# Minibinder design against a Burkholderiaceae DUF3304 protein

The target is a DUF3304 domain-containing protein from Burkholderiaceae.

Target sequence: MGGQTRNLPRPSPMIHAKNDFHRTAAWIAFILECCQFPNRGALAAQFENAGIVDVCECGCNSFGLSMATPELAPGIVTSGHGYGLVFEADFRSRVEDGKTGSLEILLFANDSGHLSYVEIDYCGNAFPVPEQMDLDSMPYHVFESSRLIRT

Starting binder: MTKKELGEKLFQIFKEATKKLGEEIKNLPSEEKIERIQKFYKALRAIRIFHLDLKEYRKVRHRLQKEMRKLR

The two are predicted to dock like this:
């Protein structure tokens, strides 16, 4: 069912204060369902055909991707333009004491045009990502590189 | 100058500035430290649309994070 607000699933090992692969899988599901990436099938193929690498230990949950079979997943942007940010979706988050924070999802592609890094930025990276977040279902801001392959 | 060359130059200038951040703010009141670090985060957000070296970008991001979390 589309259109409903989603909280992230509870992470299994809250006590670690580090990313884990279960939480990374939850982030991938959130990104595919909620970020409004123009070609969702191409993005899903990136995640399906990549290994997760360089999971950040600082509590931000950011992670890299290494494409094992690039021939099975077309690029999400045109190749030959170097590494860079190609997509961003920003969500309002309710934080403690009634304050409004943000959750920013940033997607970076490598020179071959494949997804290579997912940055997760909660409240300007001021806190580790909490166990639960209350997010709007729609981003309030989206950036799309002109390089994105739309079909 | 290409967009890639511009981005690389801007990022190197920013990277060097962040190495000096801890020393530049060490004697400031906490409120001013927070403001200075937030300005660096704003600048980092502005330059991430350029073509960047991922490992260097993540190092710089973590450097800013370390400074901010000392104050929280």
């Amino acid at each position: 069912m589309g259109g409903q607000t989603r909280n992230l699933p509870r992470p299994s090992p809250m006590i670690h204060a580090k990313n884990d692969f279960h939480r990374t899988a939850a982030w991938i599901a959130f990104i595919l369902e909620c970020c409004q990436f123009p070609n969702r099938g191409a993005l899903a193929a990136q995640f399906e055909n990549a290994g997760i690498v360089d999971v950040c230990e600082c509590g931000c949950n950011s992670f890299g991707l290494s494409m094992a079979t690039p021939e099975l997943a077309p690029g999400i942007v045109t190749s030959g333009h170097g590494y860079g940010l190609v997509f961003e979706a920003d969500f309002r988050s309710r934080v403690e004491d009634g304050k409004t924070g943000s959750l920013e999802i940033l997607l970076f592609a490598n020179d071959s045009g494949h997804l290579s890094y997912v940055e997760i930025d909660y409240c300007g990276n001021a806190f580790p990502v909490p166990e639960q977040m209350d997010l709007d279902s729609m981003p309030y801001h989206v950036f799309e590189s002109s390089r994105l392959i739309r079909t | 100058m290409t967009k890639k060359e511009l981005g690389e130059k801007l990022f190197q200038i920013f990277k060097e500035a962040t190495k000096k951040l801890g020393e530049e703010i060490k004697n400031l009141p906490s409120e001013e430290k927070i403001e200075r670090i937030q300005k660096f985060y704003k600048a980092l957000r502005a330059i991430r649309i350029f073509h960047l070296d991922l490992k260097e970008y993540r190092k710089v991001r973590h450097r800013l994070q370390k400074e901010m979390r000392k104050l929280r």

All structures and outcomes are computed rather than measured, with each effect judged by comparing predicted interfaces.

## Round 1: Q65M and R69M

Q65M with R69M brings essentially no predicted change from the starting design, which stays. On binder helix 3, M65 lies against target C60, N125, F127 and P128. M69 still touches target P128 but loses arginine's hydrogen bonds to the C58 and F127 backbone. Added nonpolar contact may offset those bonds.

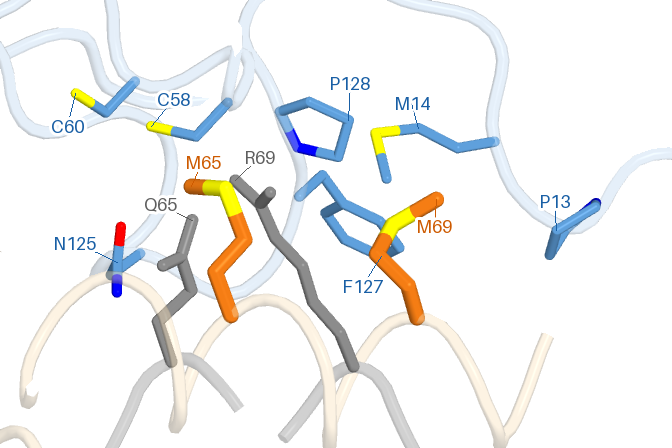
Q65M and R69M near target C58, C60, N125, F127 and P128, with old side chains gray, new ones orange and target residues blue. Each close-up shows one of several predicted models, with close polar atoms joined by dashes; only those that persist from model to model count as bonds in the text.

## Round 2: S30A and Y41Q

The S30A, Y41Q form is predicted to perform better than the start and becomes the best design so far. On binder helix 2, Y41 hydrogen-bonds to target N125, whereas the smaller Q41 bonds to the G124 backbone. Binder position 30 makes no lasting contact in either form. Glutamine may suit this target loop, but neither mutation is tested alone.

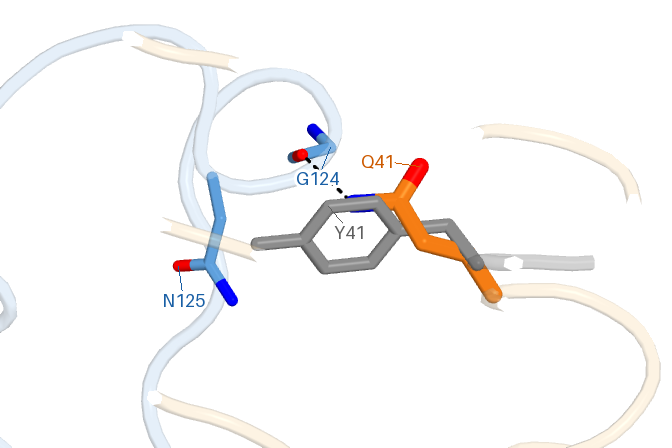
Y41Q beside target G124 and N125.

## Round 3: H51F and R61K

Under H51F and R61K, the modelled interaction is disfavoured, and both are dropped. Binder R61 forms a salt bridge with target E119 and a hydrogen bond to the I120 backbone; K61 gives these up and bonds to target S62 and Y117. Binder F51 rests on target Y83 instead of H81 and G82. Either change could account for the decline.

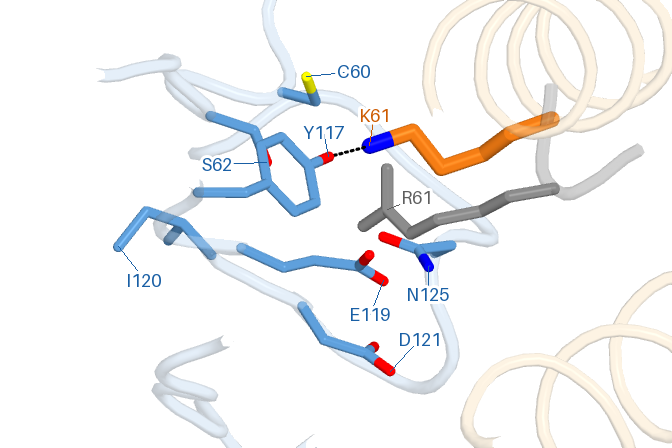
R61K among target S62, Y117, E119, I120 and N125.

## Round 4: R61I and R69E

The likely effect of R61I with R69E is much weaker predicted binding, so neither is kept. The binder cannot be placed reliably, leaving its new contacts unknown. Isoleucine cannot replace the salt bridge to target E119, nor can glutamate donate arginine's hydrogen bonds to the target backbone, which plausibly explains the loss.

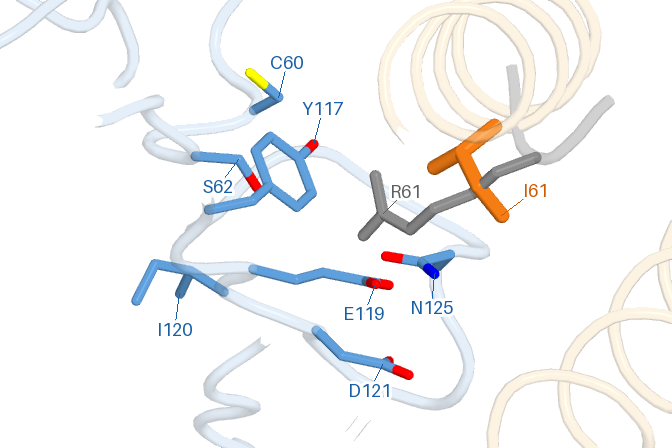
R61I with target S62, Y117, E119, I120 and N125.

## Round 5: R45K and R48I

The R45K, R48I variant's predicted affinity increases greatly, and both mutations carry forward. Binder K45 keeps the salt bridge to target E104 and exchanges E88 for E119 and D121. I48 has no stable partner, whereas binder R48 reaches target L85, L106, F108 and E119.

Binder H51 and L52 also release target residues 81 to 83, while binder I34, I37 and Q38 settle onto the target's C123–G124 stretch. Removing the long R48 may let helix 2 sit more favourably, though the mutations are not separated here.

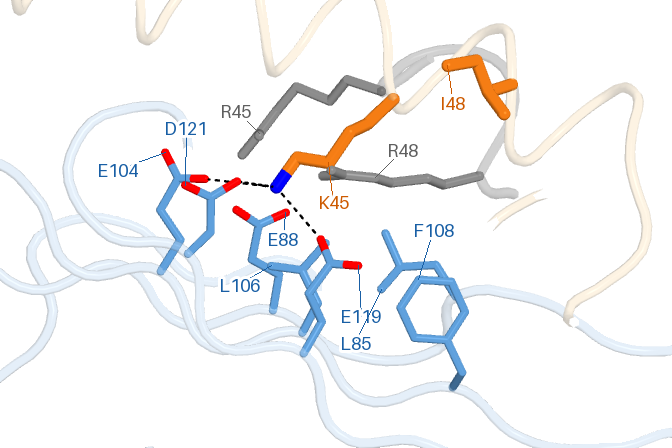
R45K and R48I facing target L85, E88, E104, L106, F108, E119 and D121.

## Round 6: E31Q, K45R and R58K

Under E31Q, K45R and R58K, the interface is expected to become stronger, making this the best design so far. The restored binder R45 pairs with target E88, E104 and D121 and lies against L106; its broad guanidinium group seems suited to this acidic cluster. Binder Q31 trades contact with target K99 for a hydrogen bond to the T100 backbone. Binder K58 forms a salt bridge with target D54 in place of a backbone hydrogen bond. The gain belongs to the set.

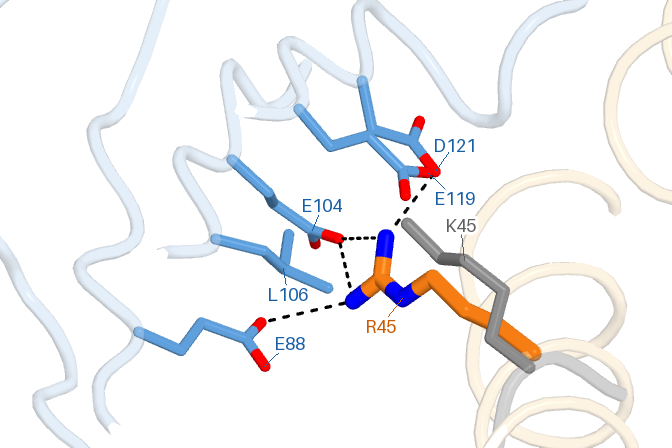
K45R among target E88, E104, L106, E119 and D121.

## Round 7: R61N and R69Q

R61N with R69Q is a predicted regression from the best design so far and is set aside. Binder N61 keeps only a hydrogen bond to target E119, and binder Q69 touches target A126 but no longer C58 or P128. The shorter, neutral amides probably lack the reach or charge these sites favour.

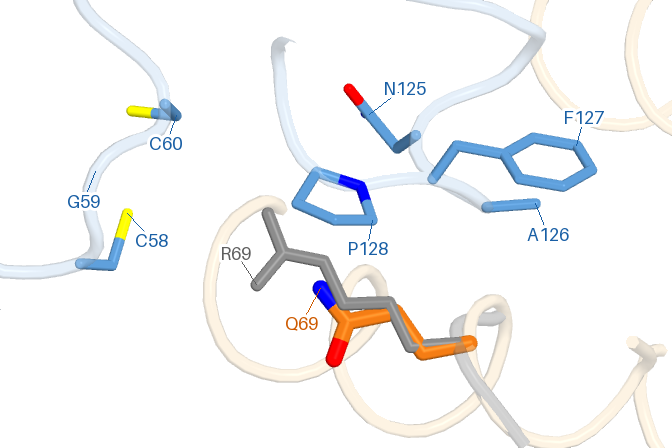
R69Q near target C58, A126 and P128.

## Round 8: R45F and R72F

The R45F, R72F form performs far worse in prediction than the best design so far and is dropped. Binder F45 loses the salt bridges to the acidic cluster and only grazes target D121 and N125. At the binder's end, F72 keeps target F127 but loses A126. Leaving the target's carboxylates without this positive partner is the likelier cost.

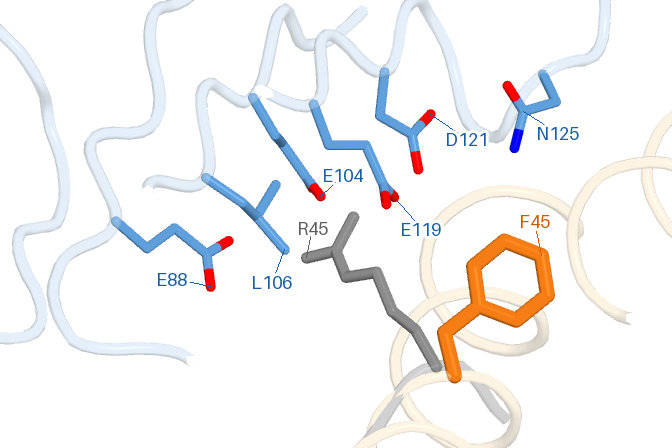
R45F facing target E88, E104, D121 and N125.

## Round 9: K58H and R69L

With K58H and R69L, binding is expected to get much weaker, and neither is retained. Binder H58 stays on target Y117 but loses the D54 salt bridge. Binder L69 merely brushes target residues 125 to 127 and cannot hydrogen-bond to the C58 backbone. Helix 3 appears to lose polar anchors with little in return.

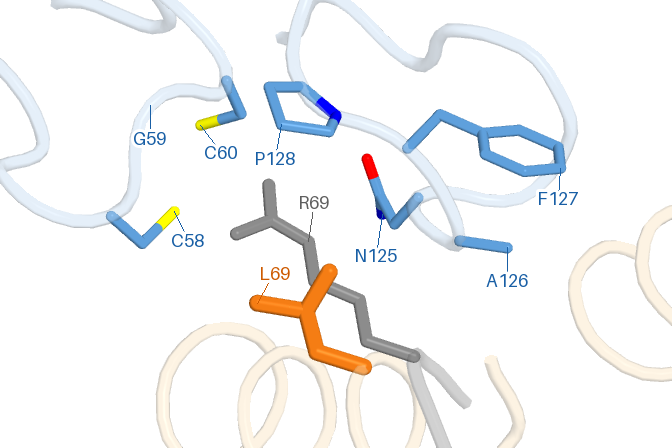
R69L near target C58, N125, A126 and F127.

## Round 10: Q38H and Y57E

The Q38H, Y57E variant's computed affinity decreases sharply, so it is discarded. Binder Y57 lies against target F108 and hydrogen-bonds to E119; E57 instead puts a negative charge beside that glutamate, probably causing repulsion. Binder H38 exchanges a bond to the target S102 backbone for one to E104, and may share the cost.

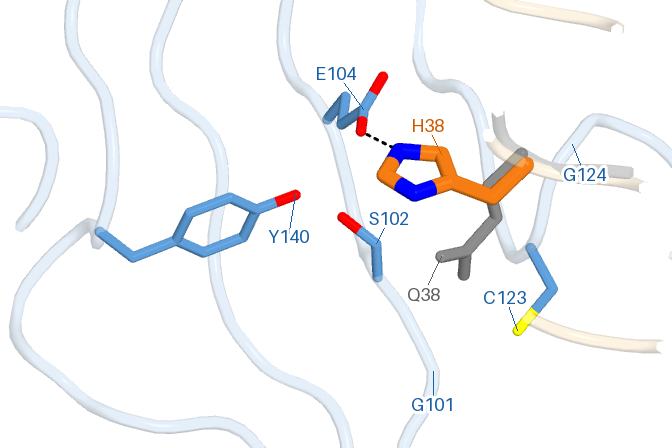
Q38H beside target G101, S102, E104 and C123.

## Round 11: A30D, Y57V and R69W

Under A30D, Y57V and R69W, the modelled interface becomes much weaker, and none carries forward. Binder D30 gains a salt bridge to target K99, and binder W69 bonds to the backbone of target N125 rather than C58. The small V57 loses tyrosine's hold on target F108 and E119. The losses apparently outweigh the new ion pair.

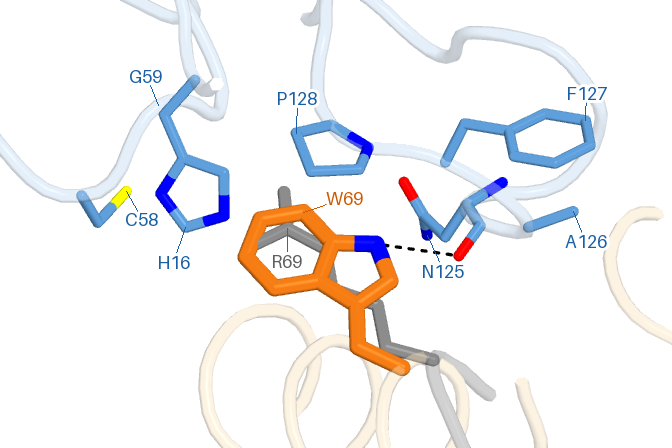
R69W near target C58, N125, F127 and P128.

## Round 12: K58Y, H62F and R69I

Together, K58Y, H62F and R69I give a large predicted regression, leaving the best design so far unchanged. No dependable binding arrangement emerges, so new contacts cannot explain it. Binder H62 is only marginally involved beforehand, but the other mutations remove the groups that bond to target D54 and C58, as in round 9.

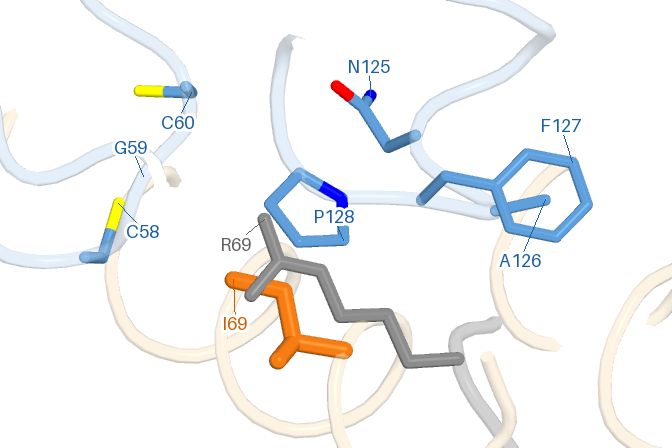
R69I with target C58, A126 and P128.

## Round 13: R45M and R72A

The R45M, R72A form is predicted to perform worse than the best design so far and is not kept. Binder M45 makes no sustained contact, while A72 still touches target A126 and F127. As in round 8, this points toward the missing charge at binder position 45, although both rounds also change position 72.

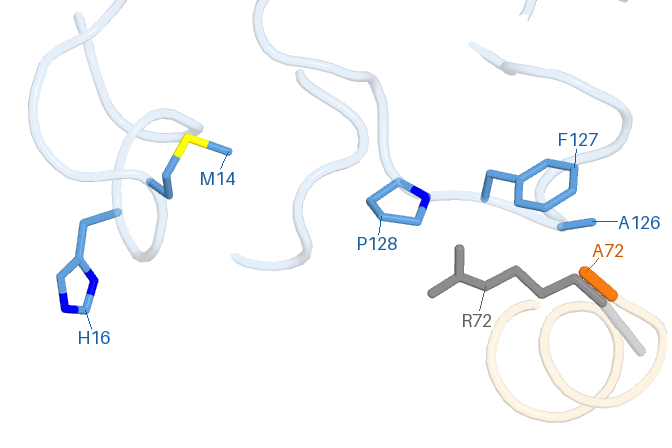
R72A beside target A126, F127 and P128.

## Round 14: I34L, Q41S and L54I

Under I34L, Q41S and L54I, the predicted interaction is essentially unaffected, and the mutations are not adopted. Binder L34 shifts from target K99 and F127 to G101 and C123. Binder S41 bonds to the target G124 backbone instead of D121, and binder I54 adds target F108 to Y83 and Y117. Each position keeps its nonpolar or polar character, which may explain the tolerance.

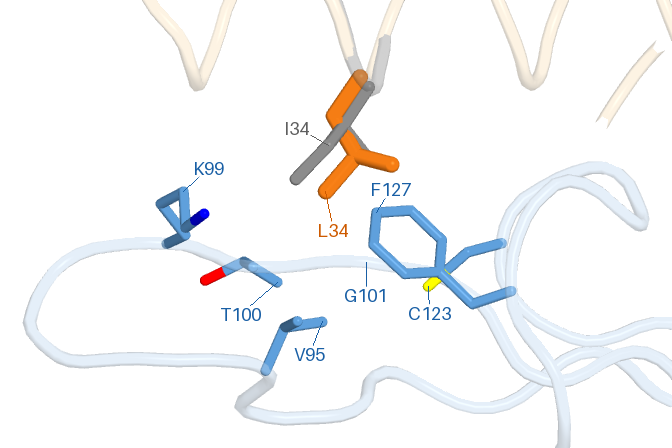
I34L among target K99, G101, C123 and F127.

## Round 15: I34T and Q38F

The expected effect of I34T with Q38F is much weaker binding, and both are dropped. Binder T34 loses target K99 and F127. Binder F38 still touches target S102 but cannot hydrogen-bond to its backbone. Binder A30 and I37 lose contacts too, suggesting that this end of helix 2 loosens.

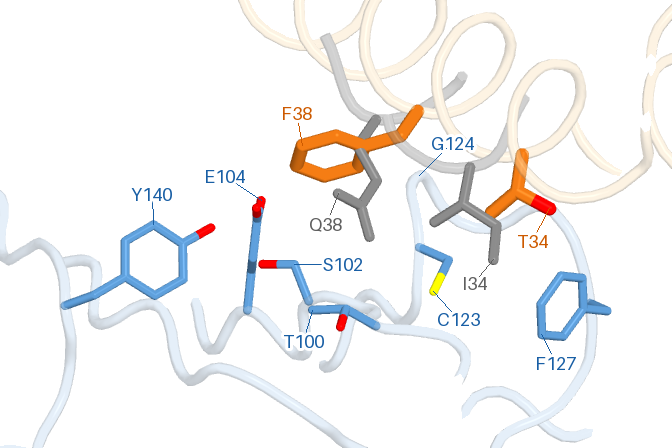
I34T and Q38F near target S102, E104, C123 and F127.

## Round 16: Y57T and Q65I

The Y57T, Q65I variant's predicted affinity decreases, so it is set aside. Binder T57 no longer reaches target F108 or E119, whereas binder I65 keeps target N125 and adds C60. Losing the tyrosine is the more plausible cause, consistent with rounds 10 and 11.

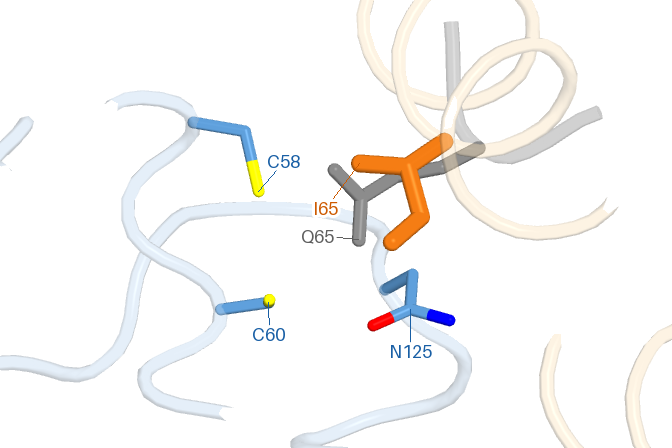
Q65I beside target C58, C60 and N125.

## Round 17: I34P and D53F

Under I34P and D53F, the computed interface becomes much weaker, and neither is kept. Binder loop position 53 only skims target Y83 in either form. Binder P34 loses target K99 and F127, and its neighbours A30, Q31 and I37 also shed contacts. Proline lacks the backbone NH that a helix uses, so it may distort helix 2.

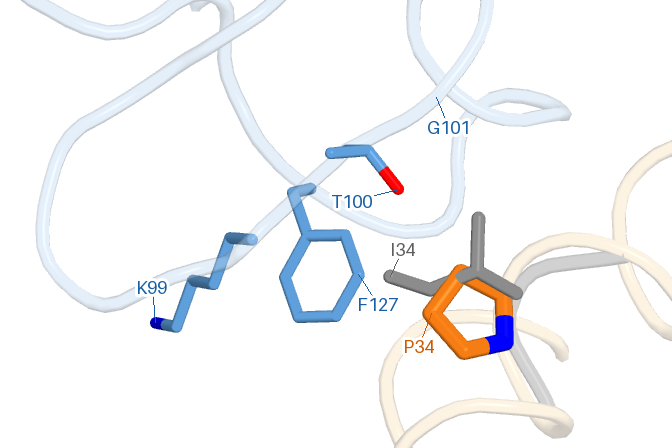
I34P near target K99, T100, G101 and F127.

## Round 18: Q31E, Q41Y and K58R

Q31E, Q41Y and K58R bring no appreciable predicted change, and the best design so far stands. Binder E31 loses the bond to target T100, Y41 bonds to target N125 instead of D121, and R58 bonds to the backbone of target D54 instead of its carboxylate.

All three restore starting residues, leaving only S30A and R48I. That pair therefore appears sufficient for most of the predicted gain.

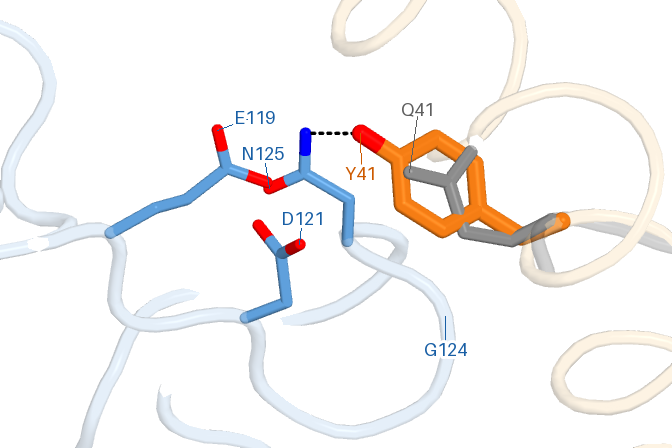
Q41Y beside target D121, G124 and N125.

## The resulting design

The best design overall comes from round 6. It carries S30A, E31Q, Y41Q, R48I and R58K, has a confidently modelled interface, and is predicted to bind far better than the start.

Final binder: MTKKELGEKLFQIFKEATKKLGEEIKNLPAQEKIERIQKFQKALRAIIIFHLDLKEYKKVRHRLQKEMRKLR

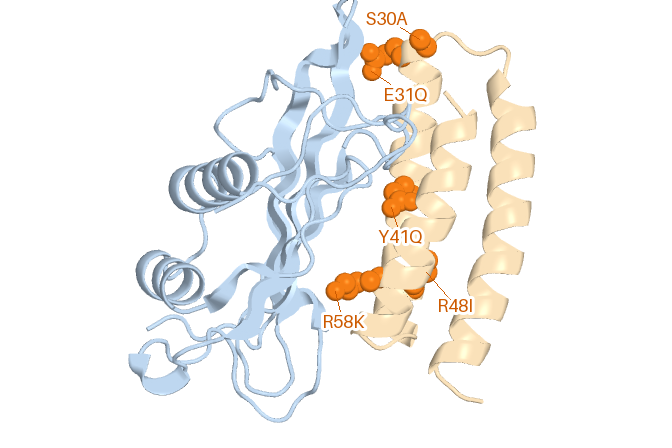
The whole final complex, with the target pale blue, the binder pale orange and side chains that differ from the start as orange spheres.

## What the target wants from a binder

Because every round combines mutations, preferences at single positions are inferences. The predictions favour positive side chains facing the target's acidic strands: arginine or lysine at binder position 45 for the cluster around target E104 and D121, and arginine at binder position 61 for target E119. Binder K42, never varied, also pairs with target E88, D90 and E104.

On helix 2, they favour isoleucine or leucine at binder position 34, glutamine at 38 to bond to the target S102 backbone, and close packing of binder I37 on target G124 and A126. Alanine at binder position 30 with isoleucine at 48 is preferred to the starting pair, despite R48's extensive contacts. Position 41 accepts glutamine, serine or tyrosine, all capable of hydrogen bonding.

On helix 3, they favour binder Y57 against target F108 and E119, leucine or isoleucine at binder position 54, and lysine or arginine at 58. Arginine is the safest choice at binder position 69, where it bonds to the target C58 backbone; only methionine, alongside Q65M, replaces it without predicted loss.

The predictions argue against neutral residues at binder positions 45 and 61, small or acidic ones at 57, threonine or proline at 34, and aromatic replacements at 38 or 58.